Side-chain changes in a minibinder against the transcription repressor NiaR

The target was NiaR from Bacillota: MKTKERRQKILELLDNNLPQKGTDLAAALGVSRQVIVQDIAVLRAAGVNILATPQGYLLPGRENLCRRTFACRHDLAGLEQELLLMVDYGGKVIDVIVEHPLYGEIRGYLMLSSRYEVRKFVTDLKASDARPLYTLTGNGVHLHTVEASRQELLDTIEDRLARAGFLLK

The starting minibinder was: MSDLHEELEKLSKDELAFFIQQLQESGGGAQRGLSKFYKAIRKKGLDPNDPEVFVSYVREKFEEWKRRNQ

Here is the predicted structure of the unmutated complex.
């Protein structure tokens, strides 16, 4: 593999916004760790903003946001806990989606990123004596699209939803 | 005693289409649209958590909408 091609692949491996250990980069590219260290030095000298952290090399910049849609079910008592789980583990709750027999999907945008926003949403529902959109389904089934900076955060959210009994499957 | 989704299924196709359209076209999104229905019913002194009351209100608004658009 030519040196310029190898350096381009290093950038591709780092473009997932996750720290990568030098040993892992070396293994992935079939070179020594010392070759990776030299490649990183050349990239940094060329102006590429690669950080050396205890967790590995990191290419900071615009995050490639990940999205996953979770199928959920719960009653009104579970509403706040479900949403707090999502935001506590780094998720932004983009929407709620419910299926309607006549029109298919009904989507409500939520855009909840924090415990404060979740609690305000729930407080506003209580103050208006309103019900969540999923009450239109009759069985509490609904979907949430959740956005996070990394897939591992979405994996954790999925696991915690499953453990709490909110996840369908 | 019935629930809201069960009572909503008793609406005609046109009544239900009107209701869903009102939710989706609501400023601030469908959740806010649903909340506006709850608030409006309560402002009339009725219980929006009674599914028959809710559905009656939807029918009333549909008939009002039809008159306005004829």
């Amino acid at each position: 593999m030519k040196t310029k091609e190898r350096r381009q692949k290093i950038l591709e491996l780092l473009d997932n916004n996750l720290p990568q250990k030098g040993t892992d980069l070396a293994a992935a590219l079939g070179v020594s760790r010392q070759v990776i260290v030299q490649d990183i030095a050349v990239l940094r000298a060329a102006g590429v903003n690669i950080l050396a952290t205890p967790q590995g090399y990191l290419l900071p910049g615009r995050e490639n946001l990940c999205r996953r849609t979770f199928a959920c079910r719960h009653d009104l008592a579970g509403l706040e806990q479900e949403l707090l789980l999502m935001v506590d583990y780094g998720g932004k709750v983009i929407d709620v989606i419910v299926e309607h027999p006549l029109y298919g999907e009904i989507r409500g945008y939520l855009m909840l990123s924090s415990r404060y926003e979740v609690r305000k949403f729930v407080t506003d529902l209580k103050a208006s004596d309103a019900r969540p959109l999923y009450t239109l389904t009759g069985n509490g089934v609904h979907l949430h699209t959740v956005e996070a900076s990394r897939q591992e955060l979405l994996d954790t959210i999925e696991d915690r939803l499953a453990r709490a009994g909110f996840l369908l499957k | 005693m019935s629930d809201l989704h069960e009572e909503l299924e008793k609406l005609s196709k046109d009544e239900l289409a009107f209701f869903i359209q009102q939710l989706q076209e609501s400023g601030g999104g469908a959740q806010r649209g649903l909340s506006k229905f709850y608030k409006a019913i309560r402002k009339k002194g009725l219980d929006p958590n009674d599914p028959e009351v809710f559905v009656s209100y939807v029918r009333e608004k549909f008939e009002e909408w039809k008159r306005r658009n004829q």

All structures and binding outcomes were computed, and none was measured.

The first mutant, L4→W/I20→H, was predicted to bind far more weakly than its parent, the best design so far. On binder helix 2, I20 had rested against target H100, Y103 and I106, while L4 only grazed target L136. The mutant could not be placed reliably; polar histidine probably suited that largely hydrophobic patch poorly.

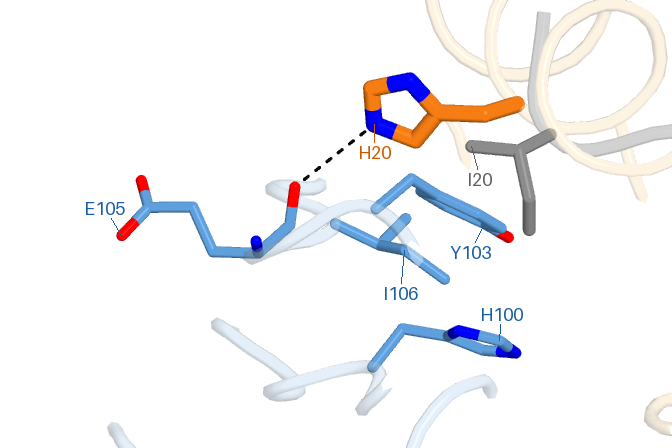
I20→H beside target H100, Y103 and I106, with the old side chain gray, the new orange and target residues blue. Dashes in these pictures mark polar contacts in a single prediction; the discussion ignores those that don't recur across predictions.

F19→W/A30→F also gave a large predicted loss. Binder F19 had touched target L136, and A30, on helix 3, target L133. No dependable complex emerged, but both replacements were bulkier and may have crowded these leucines.

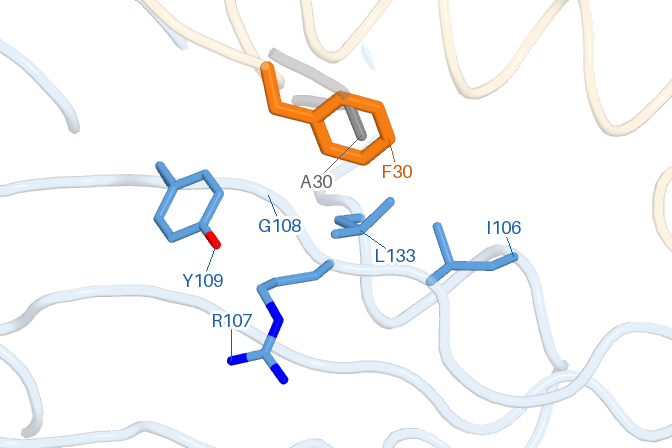
A30→F with target I106, G108 and L133.

Predicted affinity was lower for D3→S/Y38→D. Binder D3 had made little contact, whereas Y38 lay against target A130 and R131. The new arrangement was uncertain, though aspartate would remove aromatic packing and bring negative charge near target D129.

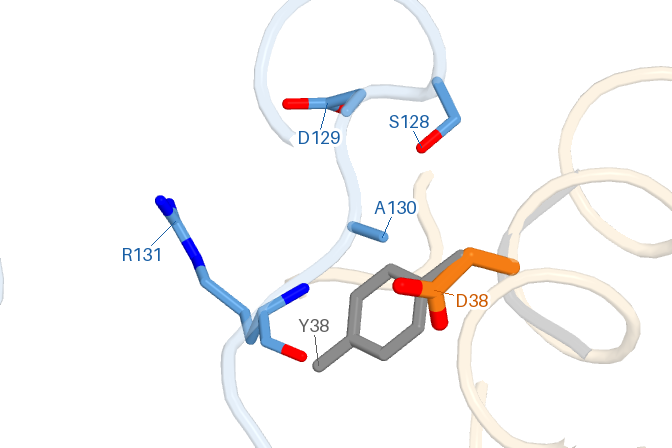
Y38→D, overlaid on the parent's pose, near target D129, A130 and R131.

F19→L/K39→L was predicted to impair binding. Binder F19 and K39 had met target L136 and S128, respectively. Losing either the ring or the charge could have mattered, but without a trustworthy model the cause remained open.

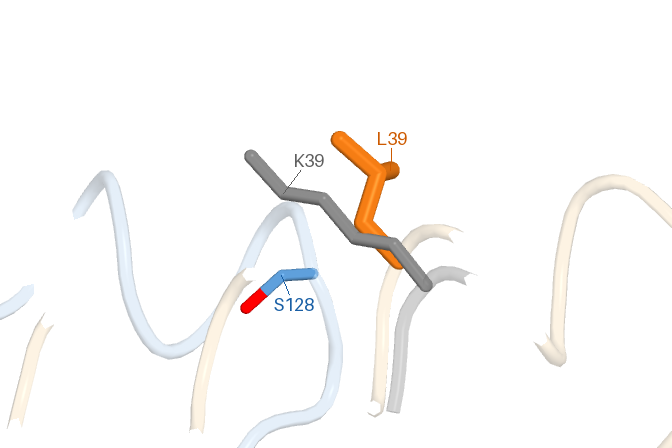
K39→L beside target S128.

A17→F/R32→Y/R42→K brought a predicted gain and became the parent. On helix 2, F17 reached target L102 as well as Y103, which alanine had already touched. On helix 3, K42 kept arginine's contact with target D129, adding a salt bridge to it and a hydrogen bond to the target A127 backbone. Binder Y32, like R32, had no consistent partner. The wider nonpolar contact and the charge pair may both have contributed.

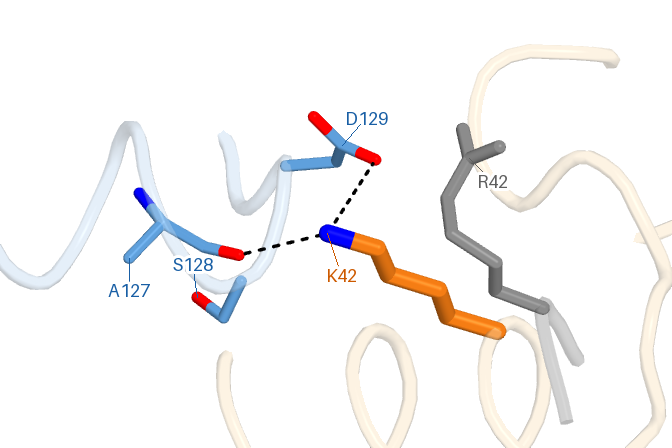
R42→K with target A127, S128 and D129.

With H5→Y/F17→I, predicted binding was reduced. On helix 1, Y5 lay along target L136, T137 and G138 but lacked histidine's hydrogen bonds to the backbone there. Binder I17 scarcely reached target L102 and Y103, suggesting that hydrophobicity without the ring's reach was insufficient.

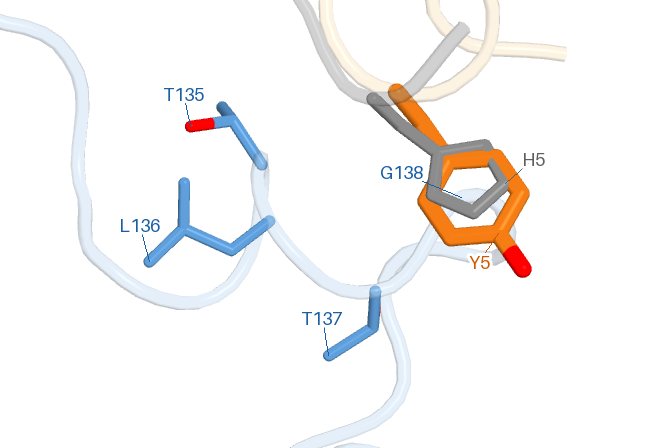
H5→Y beside target L136, T137 and G138.

Q24→R/L34→E was predicted to impair binding severely. Binder Q24 had touched target I106 and hydrogen-bonded to the R107 backbone, while binder L34 covered target L133 and L136. The mutant's position was unresolved, but burying a carboxylate against two leucines would probably be costly.

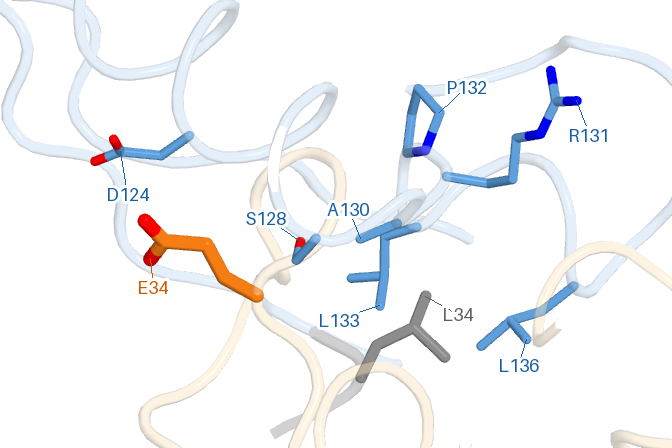
L34→E, overlaid on the parent's pose, near target L133 and L136.

A large predicted loss followed I20→Q/Q31→E/Y38→F. On helix 3, Q31 had nestled against target L110, F121 and P132, hydrogen-bonding to the backbone of R131 and L133. Glutamate lacks the amide's donor group, and glutamine at binder position 20 made a hydrophobic contact residue polar. Either might explain the lack of a reliable complex, as might the lost Y38 hydroxyl.

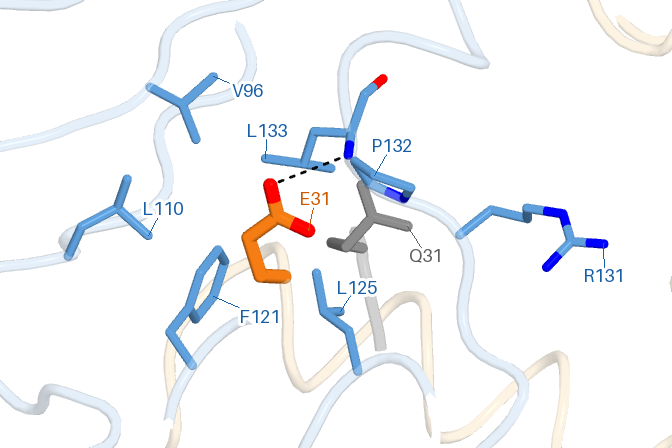
Q31→E among target F121, R131, P132 and L133.

For L8→N/L16→Q, predicted affinity was lower. Binder position 8 traded packing against target L136 for a hydrogen bond to H100, while position 16 kept target L102 but lost H100. Binder F19 and L34 also left L136. New contacts, including some near the binder's N-terminus, apparently did not repay the lost nonpolar packing.

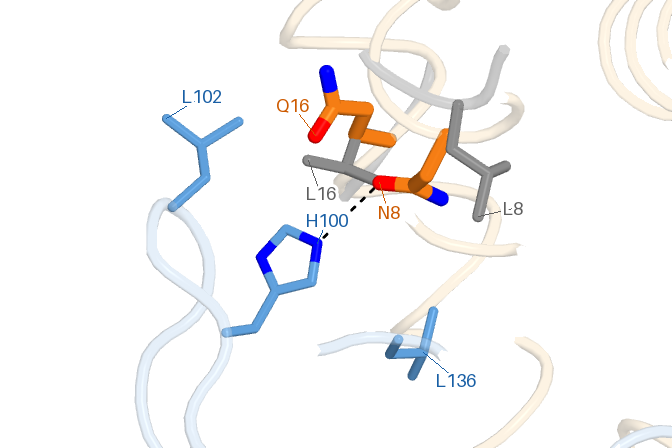
L8→N/L16→Q near target H100, L102 and L136, with the parent overlaid on the new pose.

Predicted binding was sharply reduced by Q31→W/K42→N, and no convincing placement was found. Tryptophan was probably too large for the niche beside target F121 and P132, while short, neutral asparagine could not preserve the salt bridge to target D129.

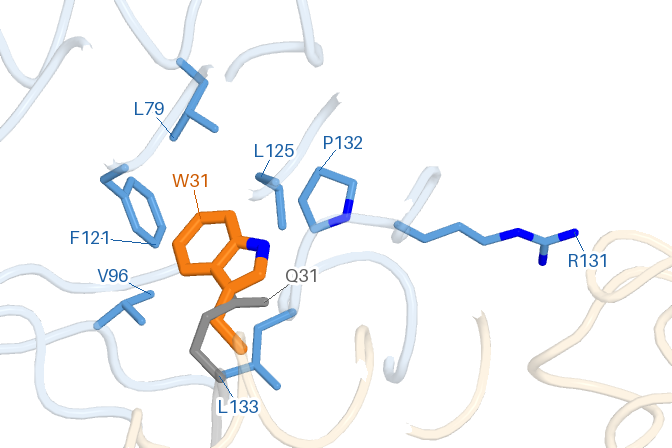
Q31→W among target F121, P132 and L133.

L34→W/Y38→V likewise produced a large predicted loss. Both changes lay on helix 3, and its new position was uncertain. Tryptophan may have crowded target L133 and L136, while valine offered less surface than tyrosine to the target's D129–R131 loop.

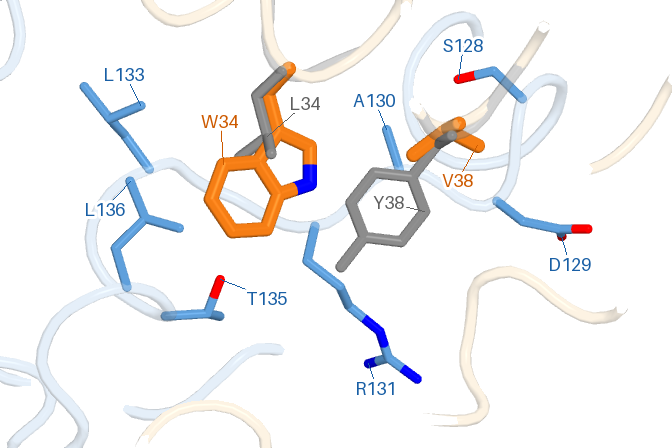
L34→W/Y38→V, overlaid on the parent's pose, near target A130, R131, L133 and L136.

Predicted affinity was much lower for A30→V/Y38→F. Binder V30 kept target L133 and added G108, and F38 retained tyrosine's partners, target D129, A130 and R131. Binder F17 lost target L102, but these modest differences did not explain so large an effect.

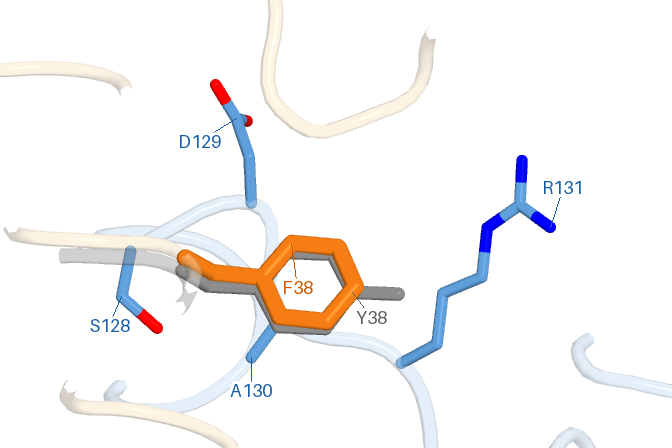
Y38→F beside target D129, A130 and R131.

A30→R/P48→S/N49→Y was predicted to impair binding greatly, and yielded no dependable complex. Arginine may have been too long beside target L133, or repelled by target R107. In the binder loop after helix 3, N49 had hydrogen-bonded to target R131, while P48 only brushed target D129.

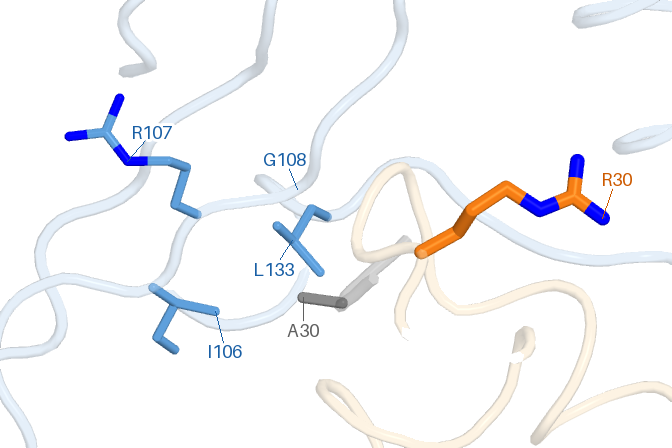
A30→R, overlaid on the parent's pose, near target R107, G108 and L133.

Predicted binding was improved by D3→E/S35→I, which became the parent. On helix 3, serine had hardly reached the target, whereas I35 packed against target L125 and A130. Binder Y32 now met target F121 and hydrogen-bonded to D124. Since binder position 3 remained out of steady contact, better nonpolar filling at 35 seemed the likelier cause.

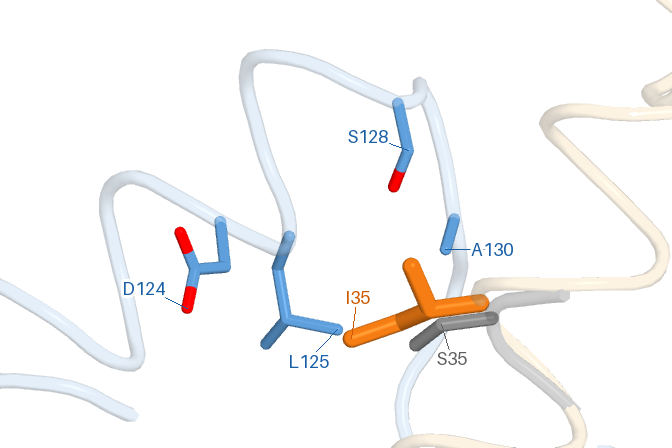
S35→I with target D124, L125 and A130.

H5→I/K39→N/N49→S gave a predicted loss. Binder I5 and N39 kept their predecessors' partners, but S49 lost asparagine's hydrogen bonds to target R131 and the D129 backbone, perhaps for lack of reach. Binder L34 and Y38 also parted from target L133 and R131, respectively.

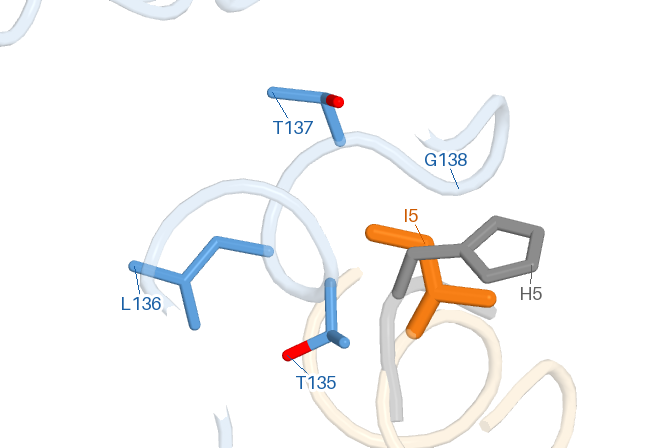
H5→I beside target L136, T137 and G138.

With E25→N/A30→T/K39→Y, predicted binding was essentially unchanged, and the parent was retained. Binder T30 added a hydrogen bond to the target R107 backbone, Y39 still touched target S128, and position 25 stayed unengaged. Packing lost at binder F19, I20 and Q24 may have offset the additions.

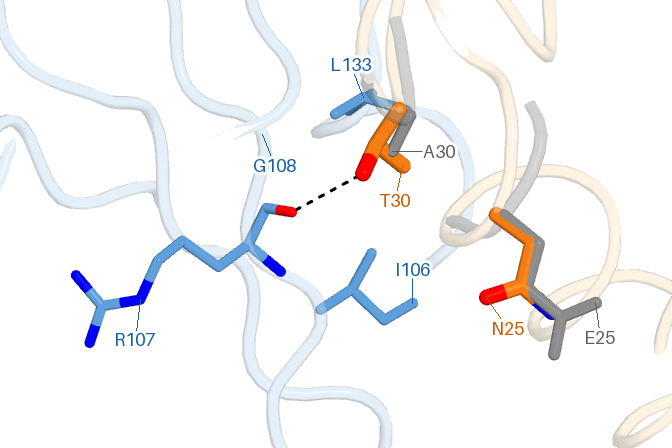
A30→T/E25→N with target R107 and L133, the parent overlaid on the new pose.

L8→F/K42→R lowered predicted affinity. Binder F8 still met target L136, and R42 kept the salt bridge to target D129 but lost the A127 backbone bond. Binder F19 and Y32 also lost target L136 and D124, respectively. Conserving charge and hydrophobicity apparently did not conserve the fit.

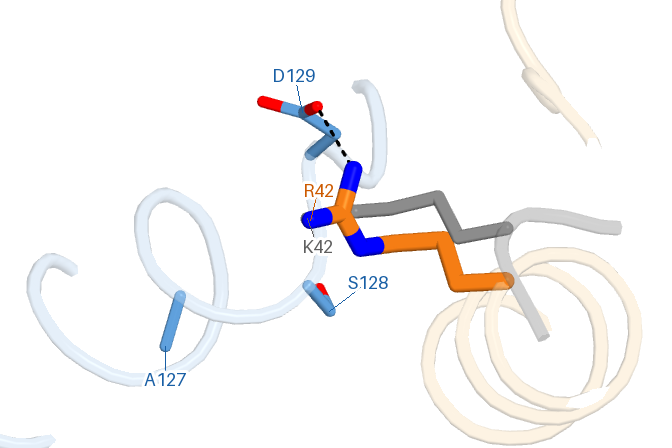
K42→R with target A127, S128 and D129.

Predicted affinity was higher for G27→E/K36→E, and both changes were kept. In the loop before helix 3, glycine had lacked a steady partner. E27 formed a salt bridge with target R33, hydrogen-bonded to the target G22 backbone and lay against target Y57. Binder Y32 gained target P54, while Y38 lost target R131. With binder position 36 still unengaged, the gain plausibly came from E27 reaching a new patch.

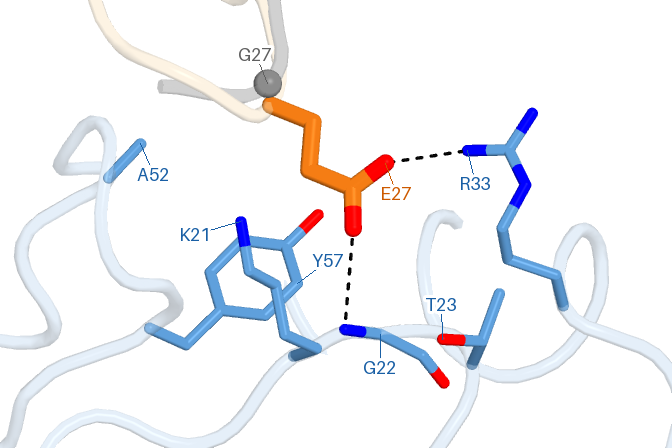
G27→E near target G22, R33 and Y57, with the parent overlaid on the new pose.

This mutant was the best overall, carrying D3→E/A17→F/G27→E/R32→Y/S35→I/K36→E/R42→K. Its interface was confidently modelled, and its predicted affinity was far higher than the starting design's.

Its sequence was: MSELHEELEKLSKDELFFFIQQLQESEGGAQYGLIEFYKAIKKKGLDPNDPEVFVSYVREKFEEWKRRNQ

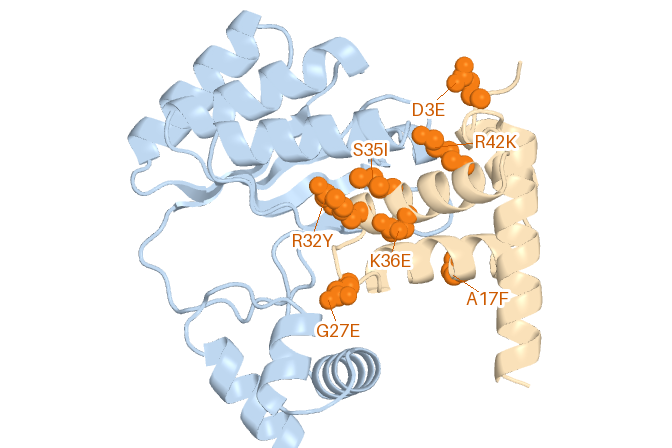
The final complex, with the target pale blue, the binder pale orange and side chains differing from the start as orange spheres.

The predictions favored a nonpolar core with closely fitted side chains: binder L16, aromatic F17 and I20 across target H100, L102, Y103 and I106; binder L8 and F19 on target L136; small A30 and L34 on target L133; and I35 on target L125 and A130. Within it they favored a neutral amide, binder Q31, bonded to the target backbone, with tyrosines nearby at 32 and 38. At the edges they favored matched polar groups: binder E27 for target R33, lysine at 42 for target D129, and N49 for target D129 and R131.

They disfavored polar replacements at binder positions 8, 16, 20 and 34, bulky residues at 30, 31 and 34, charge at 31, and every replacement tried for Y38. Because each mutant combined changes, these preferences remained inferences about the individual positions.